# Design review: a nanobody against Eucestoda dynein light chain

## The starting interface

The starting design was a 123-residue nanobody modelled against a largely helical face of dynein light chain from Eucestoda. All structures and rankings here were computed, and none reflects a measured affinity.

Target sequence: MPHQKAVVKTTDMPDDMQQFVVEVAFAAIKTGADNQGIASYVRDAVRHEYPGNWHCIVGTNFGSEVIHGKRGLIFFKLDKHGILLFRTV

Starting design: EVQLVESGGGLVQPGGSLRLSCAASGFTFSKHLMSWVRQAPGKGLEWVAVILPNGGLKYYVDSVKGRFTISRDNAKKSLYLQMNSLRAEDTAVYYCARLNYKPNEDGTIPWVRGQGTLVTVSS

The two are predicted to dock like this:
């Protein structure tokens, strides 16, 4: 089976924050979460570590445009999963 | 050097309970997500449970929900898996796993595990 590959597409987060978000999403996917479960787990985990109102969208094919707070945006792919995470004011 | 040492496996009858432990060293345990991963005879790896660094948020594969509980003690650098209502299909080598913060150059996400502890559920 091919191993999970992470490709960060867009972000204004520092590297350690990006790595945490990717790791949380990877763990959720590997533990069998569906798209809703991935979104919930990532949002909740990030909220535990970073202040702000966080939102997460997970899918295989979507466009997005959001207004986000400073150091509060990442969009990345883990194999087929596209994961958008952002913070609002 | 990162080390993960699992213990607590053994032979148990269906319906029984076991508690697995994992002793961690060589890294800042309290900063990492931790998981339990199992491999049944002749099968691939199955990720069973994950827990946040602070112990708050947990997630389980459907087949163990309500029967297994992951927990951690950051002061003791230890990870646990309480397994109740064990079934024959839970027979596997159980590994303590730490995800790595940094992807490999090819984008793959590395992780490390210990040597494992064998759980056998049999009459």
């Amino acid at each position: 089976m091919p191993h999970q590959k992470a490709v960060v597409k867009t972000t204004d987060m520092p590297d350690d924050m990006q790595q945490f978000v990717v790791e949380v999403a990877f763990a959720a996917i590997k533990t069998g979460a569906d798209n809703q479960g991935i979104a919930s787990y990532v949002r909740d985990a990030v909220r535990h570590e970073y202040p702000g109102n966080w939102h997460c969208i997970v899918g295989t094919n979507f466009g997005s445009e959001v207004i986000h707070g400073k150091r509060g945006l990442i969009f990345f792919k883990l194999d087929k999963h596209g994961i958008l995470l952002f913070r609002t004011v | 050097e990162v080390q993960l040492v699992e213990s607590g496996g053994g032979l148990v009858q269906p319906g029984g309970s076991l508690r697995l432990s994992c002793a961690a060293s060589g890294f800042t345990f309290s900063k990492h997500l931790m998981s339990w991963v199992r491999q049944a005879p002749g099968k691939g790896l199955e990720w069973v449970a994950v827990i946040l660094p602070n112990g708050g948020l947990k997630y389980y594969v459907d087949s163990v929900k309500g029967r297994f509980t992951i927990s951690r003690d950051n002061a003791k650098k230890s990870l646990y898996l309480q397994m109740n209502s064990l079934r024959a299909e839970d027979t596997a080598v159980y590994y303590c796993a730490r995800l790595n913060y940094k992807p490999n150059e090819d984008g793959t996400i590395p992780w490390v595990r210990g040597q494992g502890t064998l759980v056998t559920v049999s009459s």

Numbering runs sequentially along each chain and follows no antibody scheme.

In CDR1, L33 rested on target F20, E23 and V24, while framework W47 met target F26 and K30. CDR2 reached across to the target helix bearing Y41, D44, A45 and H48. In CDR3, L99 and Y101 lay against target E23, and G107 and I109 formed backbone hydrogen bonds with target A6 and Q4, respectively.

## The central helix and its flanks

Round 1 introduced L99H/D106G in CDR3 and ranked about level with the start, which remained the current lead. Histidine retained leucine's contacts with target E23 and F26 but lost A27, while binder P103 gained target D15 and Q18. Binder position 106 was peripheral with either residue.

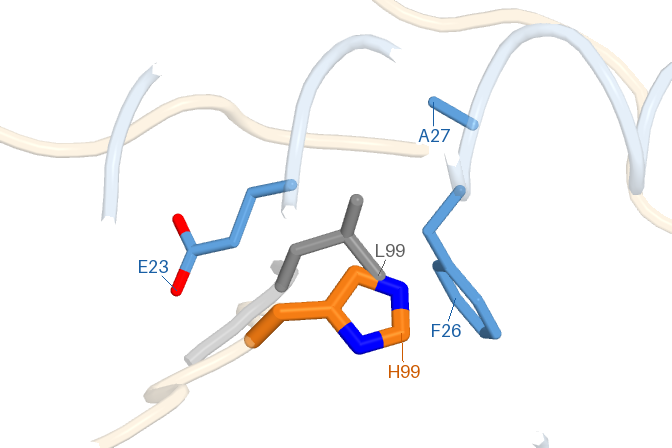
L99H beside target E23, F26 and A27, with the old side chain in gray, the new one in orange and target residues in blue. Each close-up shows one of several predicted models, with close polar atoms joined by dashes; the discussion ignores those that don't recur across predictions.

Round 2, L33P/Y59D, ranked far worse, and the binder could not be placed reliably. Proline may have distorted CDR1, or aspartate may have been a poor substitute for the CDR2 ring that had covered target T31, A33 and Y41.

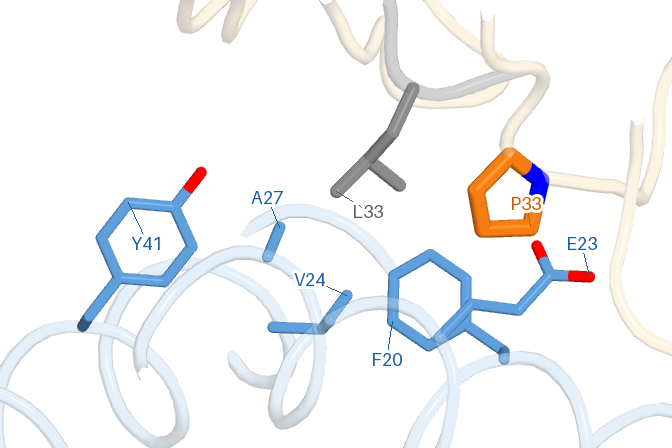
L33P with target F20, E23 and V24.

With L57F/I109F, round 3 was far less likely to bind, by the model. L57 in CDR2 had lain against target Y41 and D44, and I109 against target A6 and F26. Either new ring might have crowded its site, but no dependable pose emerged to show this.

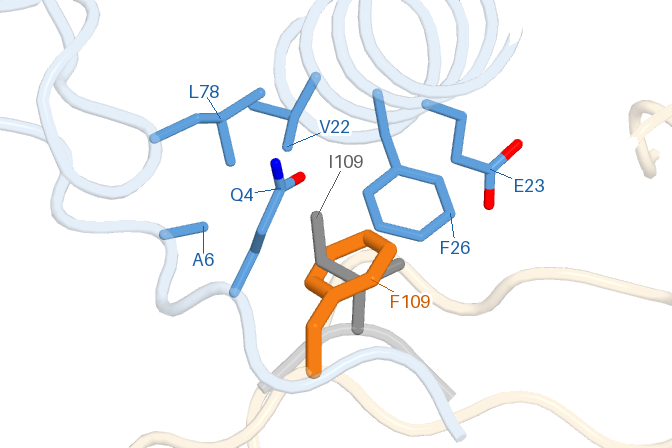
I109F near target A6, V22, F26 and L78.

Round 4 tried L33F/L52I and also ranked far worse, leaving the binding geometry uncertain. Both mutations preserved hydrophobicity, so shape probably mattered: phenylalanine added bulk where L33 had met target F20 and V24, and isoleucine moved the branch point of a CDR2 side chain facing target A45 and H48.

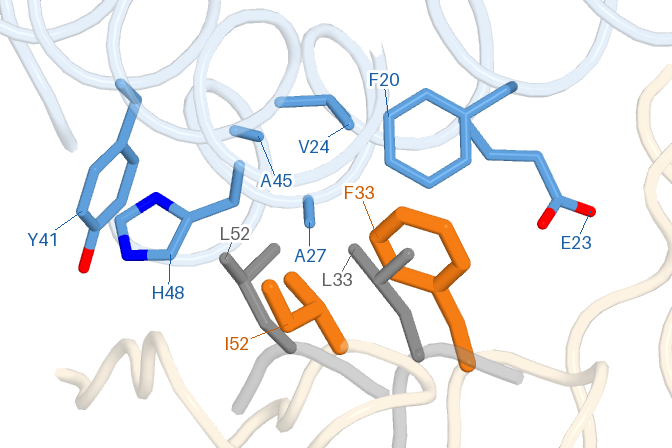
L33F/L52I with target F20, V24, A45 and H48.

L99K/Y101H, in round 5, ranked far below the current lead. Both original residues had touched target E23, yet offering this acid a lysine yielded no convincing complex. Nonpolar contact with target F26, or the larger ring at binder position 101, may have mattered more than a possible charge pair.

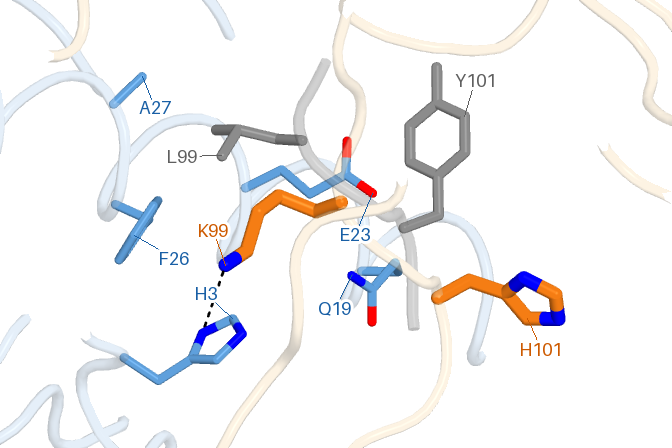
L99K/Y101H beside target Q19, E23 and F26.

## The N-terminal segment and the surface from Q19 to A33

Round 6 combined Y59H/I109M, ranked better and became the current lead. Histidine kept tyrosine's packing partners and added a hydrogen bond to target T31, whose hydroxyl suits a ring nitrogen. Methionine stayed on target F26, lost A6 and gained a backbone hydrogen bond to target H3. Elsewhere, binder Y101 picked up target A6 and binder P103 reached target D15 and Q18. Neither mutation was tested alone.

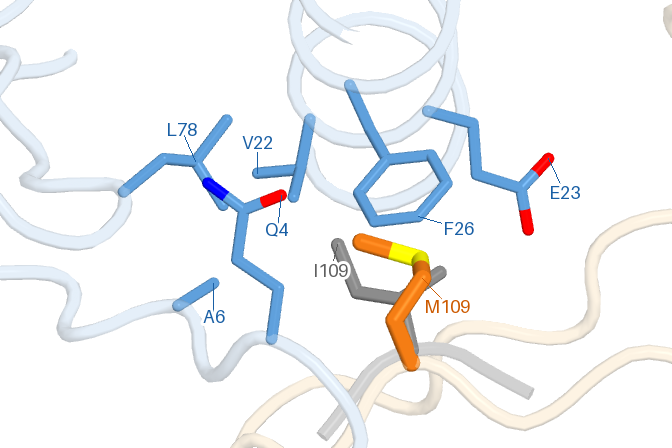
I109M among target Q4, A6 and F26.

Round 7, L52V/Y101F, ranked worse than this new lead. The shorter valine only grazed target Y41 and A45, and binder H59 lost its hydrogen bond to target T31. Phenylalanine preserved most of tyrosine's contacts, exchanging target Q19 for V8. Looser CDR2 packing or the missing hydroxyl could have been responsible.

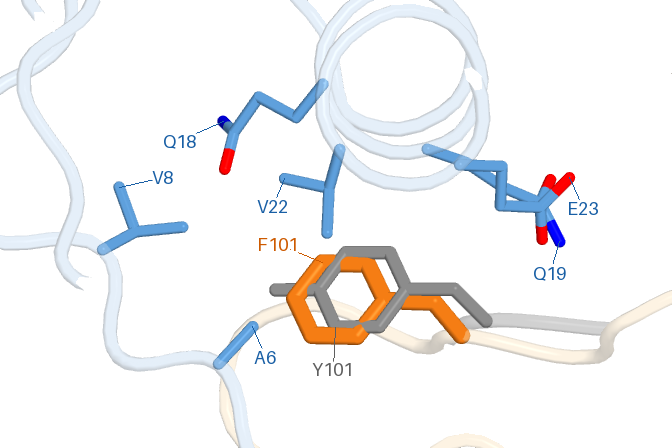
Y101F with target V8, Q19, V22 and E23.

In round 8, H32R/M109I made binding more likely, by the model, and both mutations were carried forward. In CDR1, histidine had merely brushed target Q19, whereas the longer, positively charged arginine formed a salt bridge with target E23. The restored isoleucine kept target F26, and binder W47 and P53 gained target T31 and E49, respectively. The salt bridge is a plausible explanation, though its effect was not isolated.

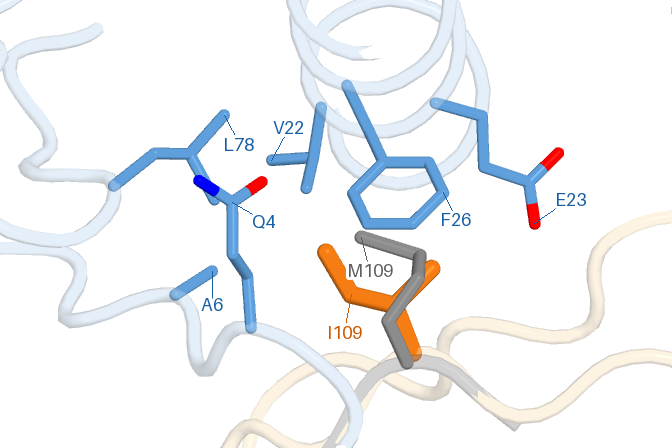
M109I near target Q4, A6 and F26.

## The helix from Y41 to E49

Round 9 placed N54G/G56E in CDR2 and left the ranking essentially unchanged, so the current lead stayed. Glutamate reached target H48, but binder L52 lost that same residue, and the contacts just gained by binder W47 and P53 disappeared. These shifts may have offset one another.

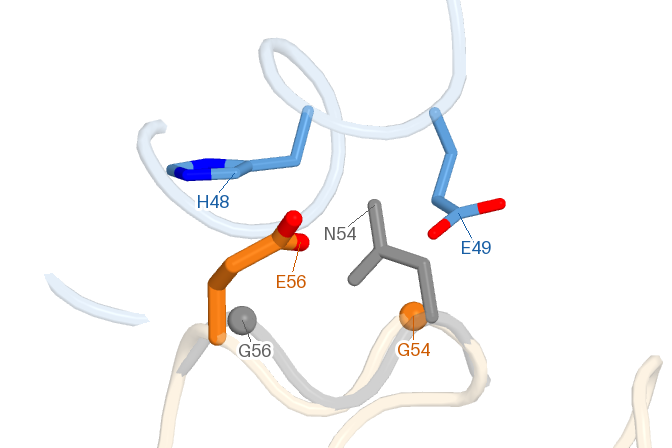
N54G/G56E beside target H48 and E49.

L52P/W111L ranked better in round 10 and became the current lead. Leucine at binder position 52 had touched target F20, A45 and H48, whereas proline sat against Y41 and A45. Binder L57 gained backbone hydrogen bonds to target Y41 and D44, and binder N54 settled against target E49. Proline restricts the backbone and may have favored a loop shape suited to this helix. In CDR3, W111 had only skimmed target H3 and leucine made no lasting contact, though an indirect contribution remained possible.

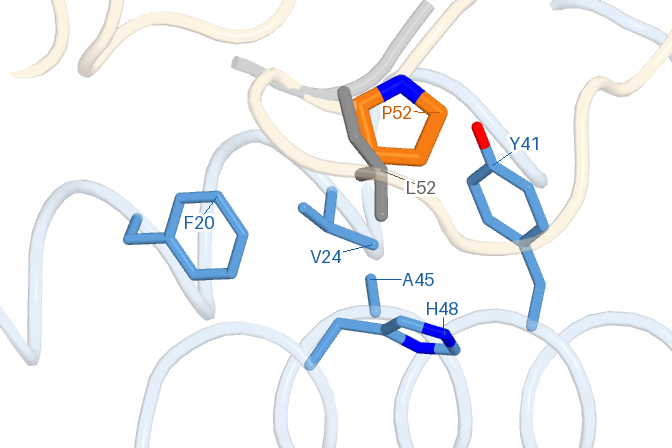
L52P with target F20, Y41, A45 and H48.

## The surface around E23 and F26

Round 11, L99G/N104R, ranked far worse and gave no trustworthy pose. Glycine removed the side chain that had covered target E23 and F26, probably leaving a gap and loosening CDR3. Arginine replaced an asparagine that had hydrogen-bonded to target D15, and may have been too long despite its complementary charge.

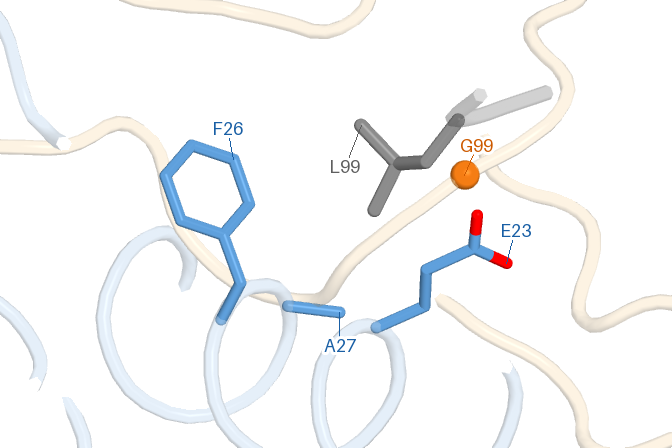
L99G laid onto the earlier design's pose, with target E23, F26 and A27.

The model judged R32Y/I109Y, in round 12, far less likely to bind. The mutations removed the charge paired with target E23 and put a bulky ring where isoleucine had met target F26. Because the complex was poorly defined, either explanation remained an inference.

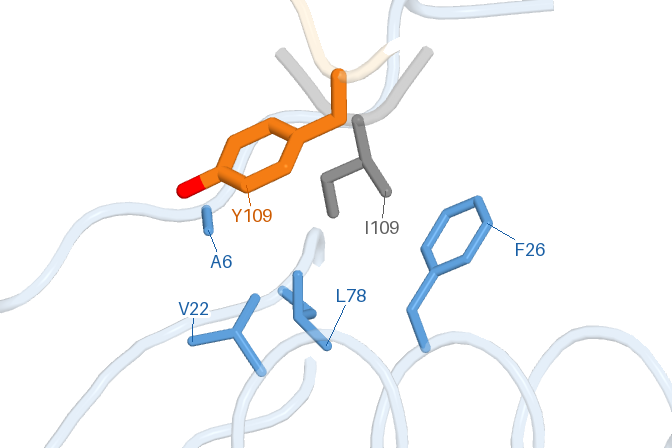
I109Y laid onto the earlier design's pose, with target A6, V22, F26 and L78.

Round 13 tested R32Y/D106Y, which likewise ranked far worse. Binder Y32 made only glancing contact with target Q19, and the salt bridge to E23 was gone. Binder position 106 stayed at the fringe of target K5, making the lost charge pair the likelier cause, although CDR2 also lost its packing against target E49 and a hydrogen bond to D44.

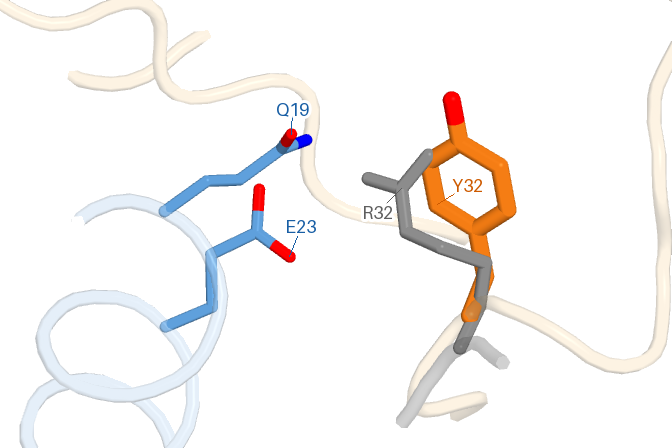
R32Y beside target Q19 and E23.

## The CDR3 rim and the CDR2 edge

In round 14, Y101I/P103Y fell far below the current lead in the ranking. Isoleucine kept target V22 and E23 but lost packing against A6 and Q19, along with the backbone hydrogen bonds to Q19 and E23. The new Y103 left target D15, reached V8 and V22, and hydrogen-bonded to the backbone of Q18 and Q19. Those gains apparently could not offset the losses, which included the backbone bond between binder N100 and target E23.

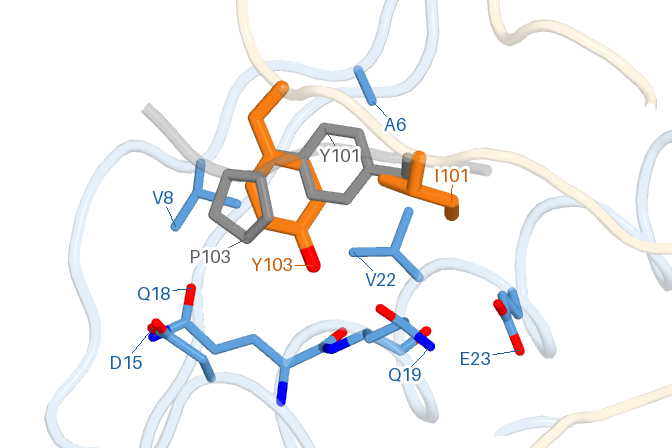
Y101I/P103Y with the old binder laid onto the new pose, showing target V8, Q18, Q19, V22 and E23.

Round 15, T108W/I109Y, ranked far worse. Tryptophan extended threonine's contact with target K5 to H3 and Q4. Tyrosine touched target A6 and made a backbone hydrogen bond with Q4, but gave up F26, and CDR2 contacts thinned as well. Wider coverage of the target's N-terminus seemed a poor exchange for packing on its helices.

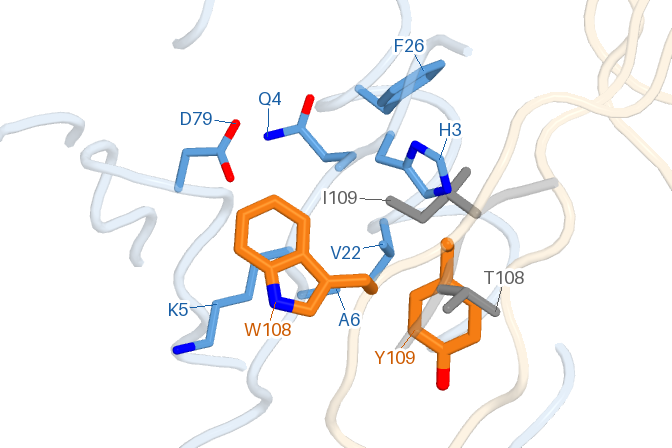
T108W/I109Y with target H3, Q4, K5, A6 and F26.

With L57I/P103E, round 16 was less likely to bind, by the model. Isoleucine gained target H48 but lost the backbone hydrogen bond to D44. Glutamate kept none of proline's packing against target D15, Q18 and Q19, and binder N104 lost its bond to D15. Repulsion from that aspartate or a more flexible CDR3 could have contributed.

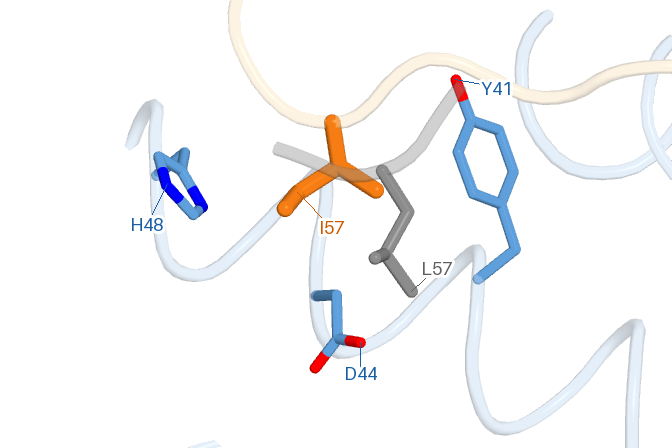
L57I beside target Y41, D44 and H48.

## The whole interface

The best design came from round 10 and ranked far better than the start, with a confidently predicted interface. It carried H32R/L52P/Y59H/W111L, with position 109 back at its original isoleucine.

Final design: EVQLVESGGGLVQPGGSLRLSCAASGFTFSKRLMSWVRQAPGKGLEWVAVIPPNGGLKHYVDSVKGRFTISRDNAKKSLYLQMNSLRAEDTAVYYCARLNYKPNEDGTIPLVRGQGTLVTVSS

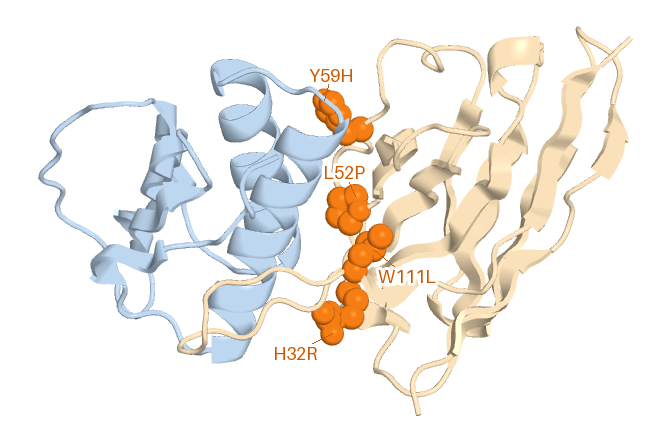
The final complex, with the target in pale blue, the binder in pale orange and the side chains that differ from the start as orange spheres.

The predictions favor a binder that pairs R32 with target E23 and surrounds that salt bridge with aliphatic packing: L33 on target V24, and L99 and I109 on target F26. In CDR2, they favor compact P52 against target Y41 and A45, L57 with its backbone hydrogen bonds, and a ring at position 59 that can bond to target T31. In CDR3, they favor aromatic Y101, rigid P103 and small, polar N104 along the target helix from D15 to E23.

Histidine at binder position 99 and methionine at 109 appeared tolerable. The predictions argue against aromatic bulk at binder positions 33, 57 or 109, proline at 33, glycine or lysine at 99, acids at 59 or 103, and loss of R32 or Y101. Every round changed two residues, so each of these single-position preferences remains an inference.